# Mutating a minibinder against an Enterococcaceae oxidoreductase

The target was an oxidoreductase from Enterococcaceae, possibly a single domain of it.

Target sequence: MLKLGVIGTNWITHAFVNAAIKSEEYELSAVYSRTKGKAEKFASKYEHPETIHIMTELSGLSESEDIDVVYIASPNSLHYEQARLLMTHGKHVIVEKPAVSTLEELEELIDLAEEKEVFFFEAARHIHEDNFQRVASFLKNREDILGANLTFMKYSSRYDALLRGEEPNIFSAKYSGGALMDLGVYLVYTAVAWFGKPNSVYYFNQKLPTGVDGLGTMIFRYDTFDVTMTVGKNADSFLPSEVYLSDSTLCLDAVNSIGSIIQKKRENNDLLEINFGTEPSEDVMLEEARAFANIMVNPMGIKQQKIYQNWVQLAKYVHGLMETMRKESDIIFAADAKEIRG

Starting binder sequence: GSLDSLDFSSLSPAARAEAEALKDGYQAAVDAVNDVLDDKQTVLMKELKRLYGEGAPHHAIYRVEDRLDALDELSEPNSDYHDAAIEALRRMI

In silico complex, binder last:
Amino acid sequence: MLKLGVIGTNWITHAFVNAAIKSEEYELSAVYSRTKGKAEKFASKYEHPETIHIMTELSGLSESEDIDVVYIASPNSLHYEQARLLMTHGKHVIVEKPAVSTLEELEELIDLAEEKEVFFFEAARHIHEDNFQRVASFLKNREDILGANLTFMKYSSRYDALLRGEEPNIFSAKYSGGALMDLGVYLVYTAVAWFGKPNSVYYFNQKLPTGVDGLGTMIFRYDTFDVTMTVGKNADSFLPSEVYLSDSTLCLDAVNSIGSIIQKKRENNDLLEINFGTEPSEDVMLEEARAFANIMVNPMGIKQQKIYQNWVQLAKYVHGLMETMRKESDIIFAADAKEIRG
Amino acid sequence: GSLDSLDFSSLSPAARAEAEALKDGYQAAVDAVNDVLDDKQTVLMKELKRLYGEGAPHHAIYRVEDRLDALDELSEPNSDYHDAAIEALRRMI
Repeated sequence: MLKLGVIGTNWITHAFVNAAIKSEEYELSAVYSRTKGKAEKFASKYEHPETIHIMTELSGLSESEDIDVVYIASPNSLHYEQARLLMTHGKHVIVEKPAVSTLEELEELIDLAEEKEVFFFEAARHIHEDNFQRVASFLKNREDILGANLTFMKYSSRYDALLRGEEPNIFSAKYSGGALMDLGVYLVYTAVAWFGKPNSVYYFNQKLPTGVDGLGTMIFRYDTFDVTMTVGKNADSFLPSEVYLSDSTLCLDAVNSIGSIIQKKRENNDLLEINFGTEPSEDVMLEEARAFANIMVNPMGIKQQKIYQNWVQLAKYVHGLMETMRKESDIIFAADAKEIRG
Repeated sequence: GSLDSLDFSSLSPAARAEAEALKDGYQAAVDAVNDVLDDKQTVLMKELKRLYGEGAPHHAIYRVEDRLDALDELSEPNSDYHDAAIEALRRMI
């Protein structure tokens, strides 16, 4: 059983802990919060809360010998420093997406993970889901991809607050916010995983008064096709996502959590529909929790090492592309001013 | 920065009593707000799990996730106020 510490007492942290416990690979060992009462309340939701350490200082987590891995779900701009601290003290980290604010931060954490012989995981949960893998497998051997239109637009009630003149954290450059960082990361991971690294990228967006983006369109250009992706936090999309092939169109109900995969195939002046998605799961983080545990409990496995290195390379491509699109849009974070000396 | 890491032992007895009372008052107010937000979070998380399990339309799921995100933002003490409280107590030391 991996001994799990958590940073964050928010709903996503509960979701991960519940999935981790259900995986039977983790036990909750410690909860960190600046507010002792919040950490205690969080721990009280789980079995044997008297065995769960309550931490109000990050050094309690980093110096504890009773913690193997820490799940980090703090605000985006805090991810890098917290991950660096924990990994320096020999802890594995699972960091909520987006794991970092810049490519340089990501590369530093990956190098540190290798130096300290620990693992760095970004919690891009959707890439570990069965339906995501089914699409990846379906596309892997195809040479007839003509393009794709992918969408993830999810209206945020925090946008109402922004319209009233407030600056919610998720729309604040101070916290490395905006639609690209918060939701676009799902689309970028998907495009790179299914189609590979694009030759060039373009991002057209609506910049908010806070200096981040509310909605945008990404174009990933490949040798012979383009992938268009729409992301938004100030509007909704009700369109399916589609992958275009010479003989068919693959229709997906979503990209962030695929529940339906329908191939609409042209055949004899008709449209044949082939459904090969799996049934939905109430435990949407279970696959990622198991995937990370497989690496951590089999660190010397040849297959596990290759899987981990593939995830490292994928994260590097994703964050490089996101940084390119963000900076070309003049979306600037505090982390951009940081100089990291090797 | 944690309120629990503050050490008032160097203060006079009267100053220590006042610092402890201010710390306790701030903590009690934070706890009361967090209890209310925790109850709301629990209800919404049960609803979210049900929606996932039945394969509900994505926008129904997104709406509940948005309400949970909103609660999370309210449950964090404003870091400026938290840091100001710590600094005020440090000045008493």

All structures here were computed, and every binding outcome was inferred from them rather than measured.

## Helices 1 and 2 on the side of target Lys38

The Asn34Asp variant showed better predicted binding than the starting design. Binder Asn34, in helix 1, lay against target Lys38, and the aspartate did the same without forming a salt bridge. The contacts changed in helix 2 instead: binder Glu76 and Asp80 gained salt bridges to target Arg34, and binder His82 settled against target Thr35, while binder Tyr62 lost its packing against target Asn256. An extra negative charge plausibly suited this basic stretch of the target and may have drawn the binder closer to it. This variant became the template.

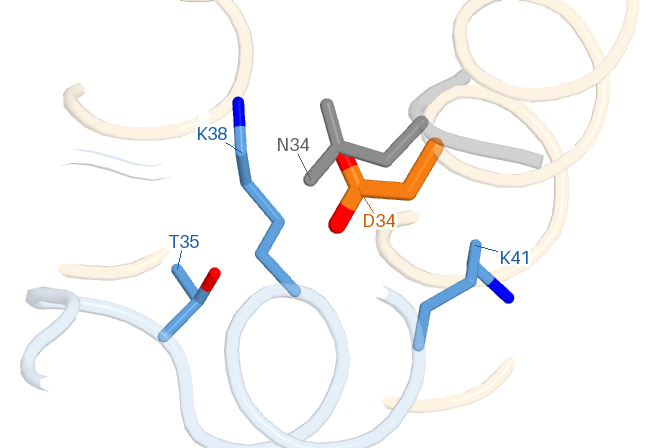
Asn34Asp, with the old side chain in gray, the new one in orange, and target Thr35, Lys38 and Lys41 in blue. Dashes in these pictures mark polar contacts in a single prediction; the discussion ignores those that don't recur across predictions.

Our calculations indicated that Pro77Val favored complex formation relative to that template. Neither proline nor valine at this helix 2 position held a steady contact with the target, so the contacts did not explain the gain. Proline lacks the amide hydrogen needed for helical hydrogen bonding, and replacing it may have steadied the segment carrying binder Glu76 and Asp80. The mutation was kept, making Asn34Asp/Pro77Val the template.

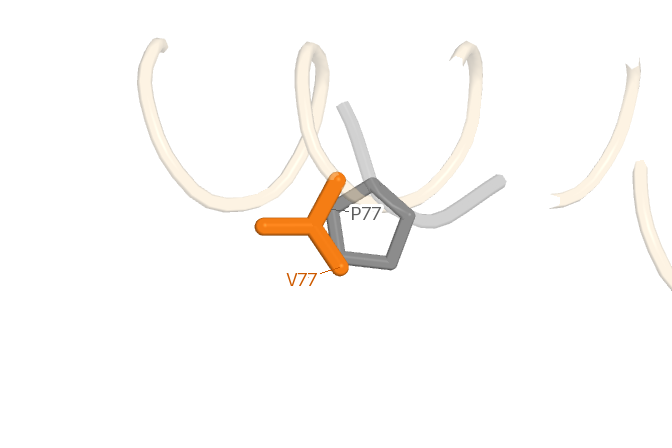
Pro77Val, with no target residue near enough to be drawn.

## The junction between the binder's helices

According to the prediction, the Tyr52Gln variant bound about as well as the template. Binder Tyr52, near the end of helix 1, rested on target Glu282 and Val284. Glutamine only grazed them, and binder Lys49 also lost contact with Glu282. The ring's packing apparently contributed little, and the template stayed as it was.

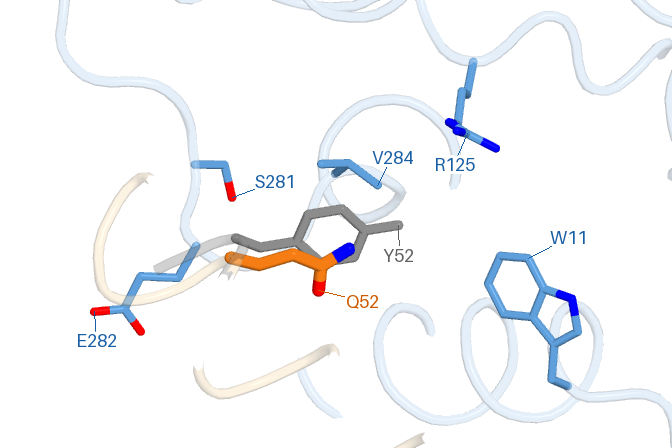
Tyr52Gln, shown with target Trp11, Arg125, Ser281, Glu282 and Val284.

The His58Arg variant showed essentially unchanged binding in the model and was set aside. Binder His58, early in helix 2, hydrogen-bonded to target Asp253 and fitted against Asp253, Ala254 and Ser257. Arginine instead made hydrogen bonds to the backbone of target Leu239 and Asp253, with no salt bridge despite its charge. Farther off, binder Glu73 lost its hydrogen bond to the backbone of target Asn169. The new contacts may have roughly compensated for the old.

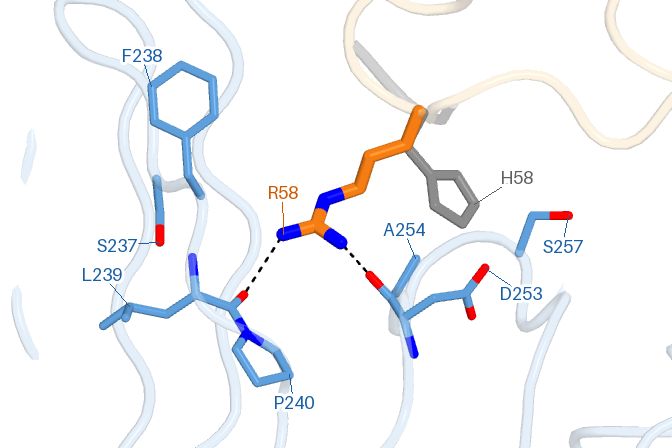
His58Arg among target residues including Leu239, Asp253, Ala254 and Ser257.

## The periphery of the interface

Ser5Asp was computed to be neutral toward complex formation and was not kept. Binder Ser5, in the N-terminal loop, had no lasting contact with the target, whereas aspartate put a negative charge near target Glu57. The bond from binder Glu73 to target Asn169 disappeared here too. Like charges repel, but solvent or loop flexibility may have softened the effect.

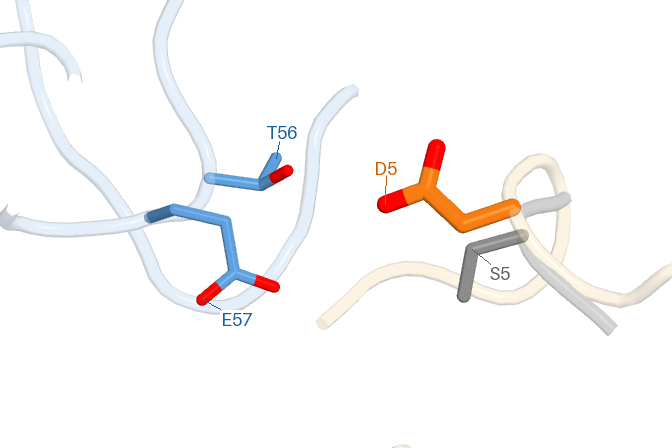
Ser5Asp beside target Thr56 and Glu57.

The Leu74Glu variant was predicted to bind much like the template, which was retained. Neither side chain at this helix 2 position engaged the target consistently, although binder Asp35 gained packing against target Lys41. Exchanging a hydrophobic residue for an acid probably mattered little because the new charge had no partner across the interface.

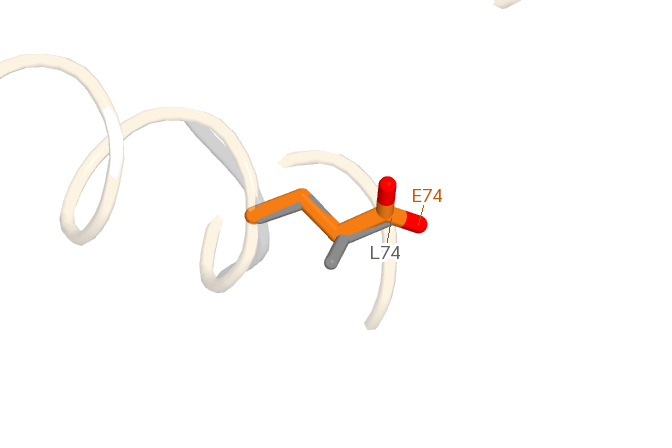
Leu74Glu, with no target residue close enough to appear.

## The target's Glu282 loop and Arg158 helix

The Gly53Ser variant showed no appreciable change in predicted binding and was dropped. Binder Gly53, at the end of helix 1, skimmed target Pro280, Ser281 and Glu282, while serine brushed only Glu282. Binder Lys49 and Tyr52 both stopped packing against that glutamate. The added side chain may have nudged the helix end away from a loop that contributed little.

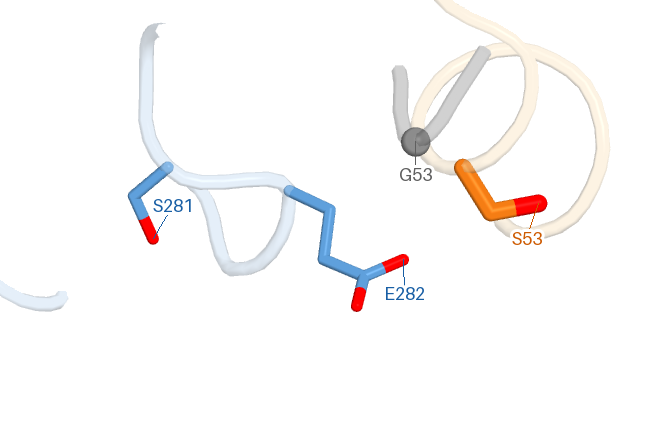
Gly53Ser next to target Ser281 and Glu282.

Our calculations indicated that Ala70Val neither favored nor disfavored the complex. Binder Ala70, in helix 2, made only glancing contact with target Ser157 and Arg158, and valine did no more, while binder Glu73 lost its bond to target Asn169. These polar neighbors presumably offered little surface for a larger hydrophobic group to bury. Alanine stayed in the template.

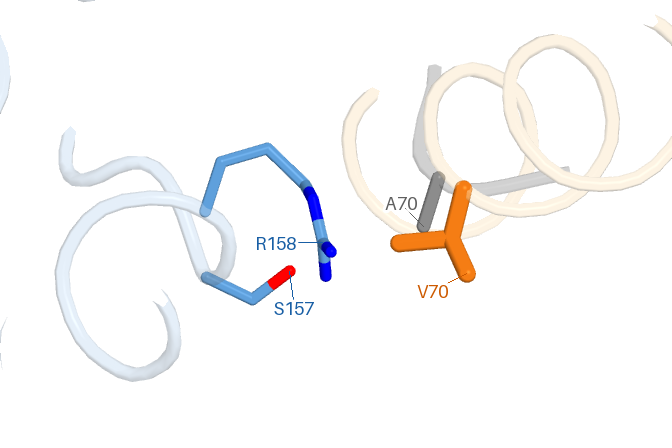
Ala70Val facing target Ser157 and Arg158.

According to the prediction, the Tyr52Glu variant bound no differently from the template, and it was not adopted. Glutamate reduced the ring's packing on target Glu282 and Val284 to a marginal touch, and binder Lys49 again came away from Glu282. The acid behaved much like glutamine, suggesting that it stayed too distant or too solvated for repulsion from Glu282 to matter.

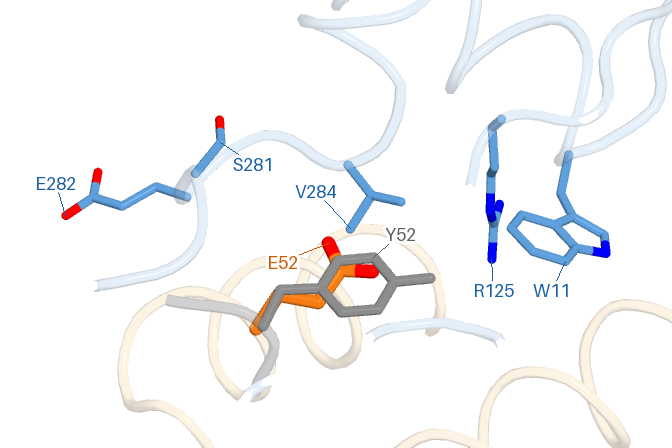
Tyr52Glu with target Glu282 and Val284, along with Trp11, Arg125 and Ser281.

The Tyr52Leu variant showed modelled binding similar to the template's. Leucine preserved the packing on target Val284, as might be expected of a hydrophobic side chain, but neither it nor binder Lys49 packed against target Glu282. Keeping the valine contact gave no evident advantage over the polar replacements, and tyrosine remained.

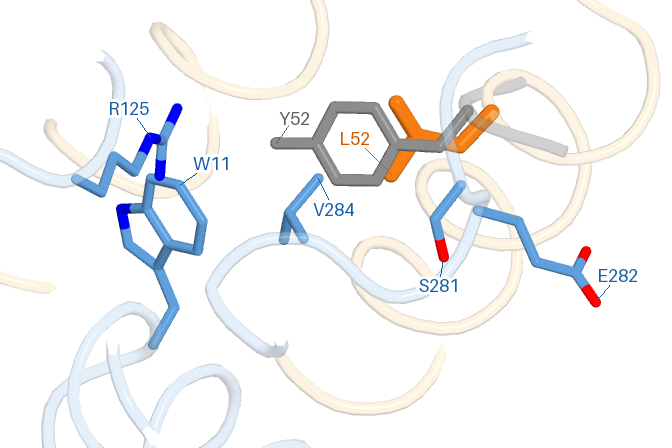
Tyr52Leu near target Trp11, Arg125, Ser281, Glu282 and Val284.

## The target loops bearing Asp253, Thr35 and Val284

In our calculations, His58Lys was neutral toward complex formation and was not carried forward. Lysine replaced the histidine's hydrogen bond to target Asp253 with a salt bridge, stayed against Ala254 and hydrogen-bonded to the backbone of Ser257. The charge pairing may have been offset by the lost ring packing and the cost of desolvating and ordering a flexible side chain. As with arginine, a positive charge here brought no predicted benefit.

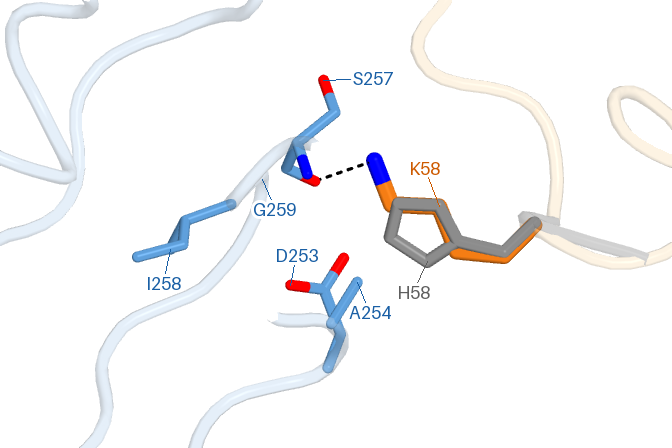
His58Lys with target Asp253, Ala254, Ser257, Ile258 and Gly259.

The His82Glu variant was predicted to bind about as well as the template, so histidine stayed. Both residues at this helix 2 position leaned on target Thr35, and glutamate made no salt bridge to the adjacent Arg34. Meanwhile, the backbone of binder Gly1 lost its hydrogen bonds to target Thr56 and Glu57. Adding an acid near this basic region was apparently not sufficient in itself.

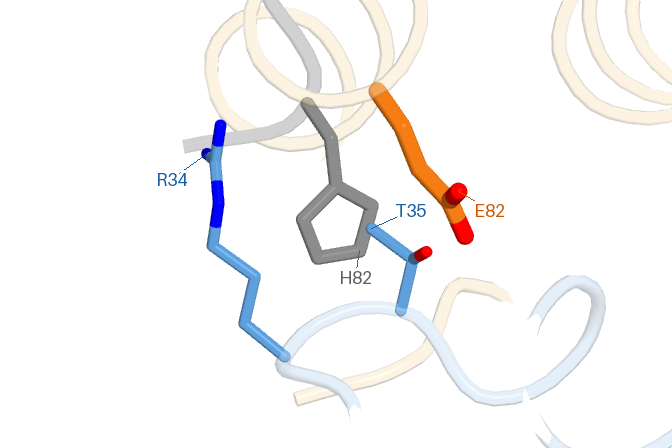
His82Glu beside target Arg34 and Thr35.

The Tyr52Lys variant showed unchanged predicted binding and was set aside. Lysine might have paired with target Glu282, but it scarcely reached either that residue or Val284, where tyrosine had packed. Binder Lys49 lost its Glu282 contact once more. With amide, acidic, aliphatic and basic replacements all faring alike, position 52 appeared largely indifferent to side-chain chemistry.

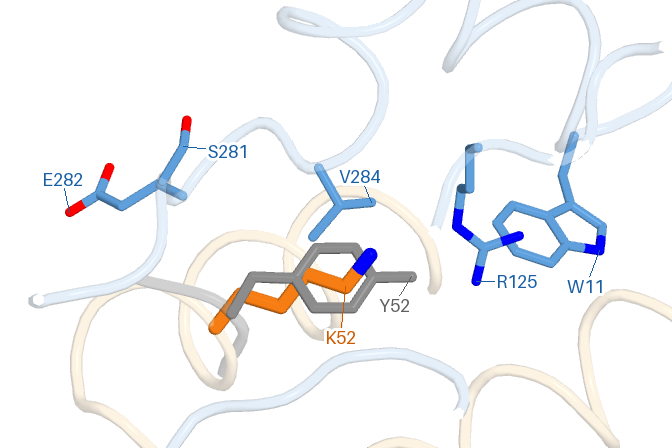
Tyr52Lys and the surrounding target residues, including Glu282 and Val284.

## The target surfaces around Asn169, Phe238 and Trp11

Our calculations indicated that Glu73Asn had little effect on complex formation, and the template was left alone. Binder Glu73, in helix 2, lay along target Arg158 and Pro168 and hydrogen-bonded to the backbone of Asn169. The shorter asparagine kept only the Arg158 contact, while binder Asp66 gained a salt bridge to that arginine. This may have compensated, although other variants had already shed the Asn169 bond without a predicted penalty.

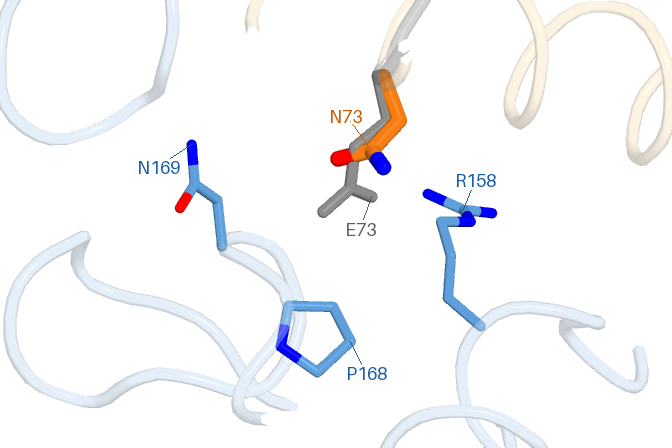
Glu73Asn with target Arg158, Pro168 and Asn169.

According to the prediction, the His59Leu variant bound comparably to the template and did not replace it. Binder His59, in helix 2, sat against target Asp236 and Phe238 and hydrogen-bonded to the backbone of Ser237. Leucine retained the packing but could not supply the hydrogen bond, and binder Tyr62 regained its packing against target Asn256. Filling the space beside Phe238 may have mattered more than the polar bond.

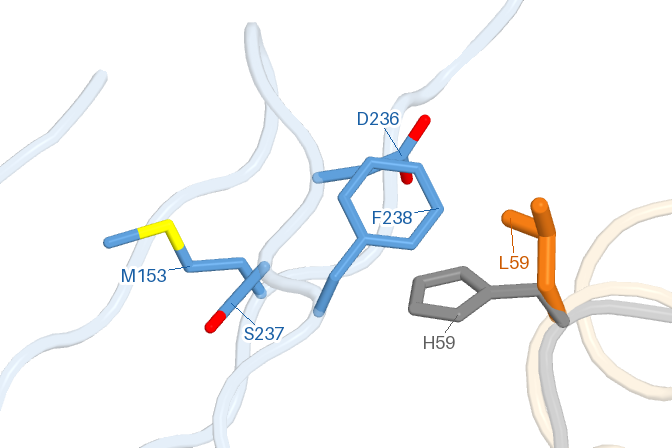
His59Leu alongside target Met153, Asp236, Ser237 and Phe238.

The Met45Leu variant showed about the same computed binding as the template. Binder Met45, in helix 1, nestled against target Trp11, His14 and Ala15. The shorter, branched leucine held on to the aromatic residues but no longer packed against Ala15. Covering the rings seemed to be enough, and methionine was retained.

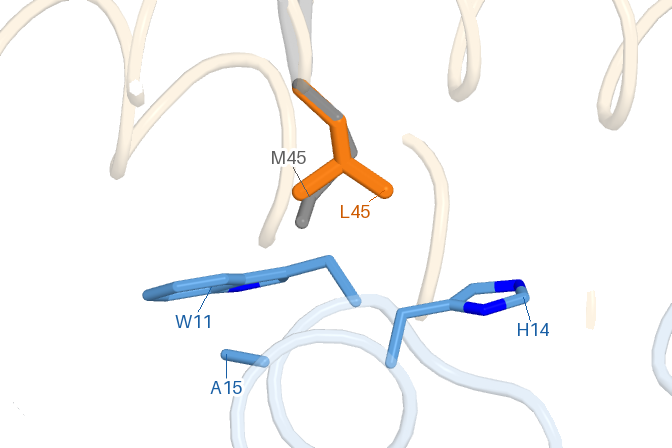
Met45Leu against target Trp11, His14 and Ala15.

## The interface as a whole

The best design overall was Asn34Asp/Pro77Val, which was predicted to bind far better than the starting design.

Final binder sequence: GSLDSLDFSSLSPAARAEAEALKDGYQAAVDAVDDVLDDKQTVLMKELKRLYGEGAPHHAIYRVEDRLDALDELSEVNSDYHDAAIEALRRMI

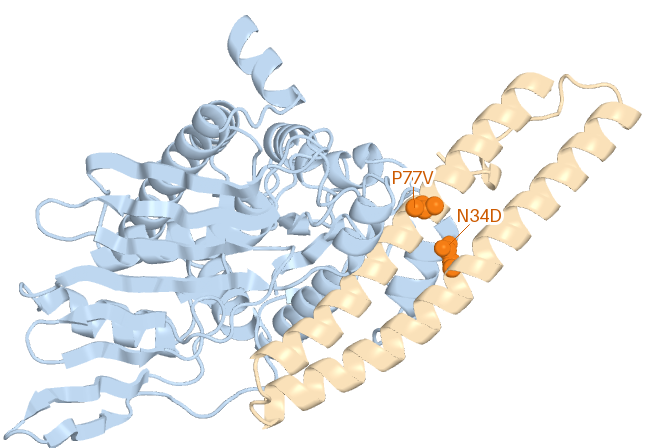
The final complex, with the target in pale blue, the binder in pale orange, and the side chains introduced by Asn34Asp/Pro77Val as orange spheres.

The predictions favored a helical binder that surrounded target Trp11 and presented acids to the nearby basic surface. Binder Gln41, Met45, Leu68, Leu48 and Glu65 packed around the tryptophan, with Asp69 and Asp72 supplying hydrogen bonds. Binder Tyr62 lay against target Phe152 and Lys154, and binder Asp66 hydrogen-bonded to target Ser157. Of these positions only 45 was varied, accepting either methionine or leucine, so the importance of the others was inferred from the structures alone.

Among the charged contacts, binder Asp35 and Asp38 paired with target Lys41 and Lys45, binder Glu65 and Asp69 with target Lys154 and Arg158, and binder Glu76, Asp80 and Asp83 with target Arg34. The calculations preferred aspartate to asparagine at binder position 34, beside target Lys38, and valine to proline at 77, probably for the sake of the helix.

Elsewhere the models were permissive: position 58 accepted histidine, lysine or arginine, 59 histidine or leucine, and 52 every residue tried. No mutation was predicted to be clearly harmful, but acids at 5, 74 or 82 and extra bulk at 53 or 70 brought nothing. Overall, the predictions favored keeping hydrophobic cover on target Trp11, placing acids directly against the target's lysines and arginines, and avoiding proline in the stretch of helix 2 that presented acids to target Arg34.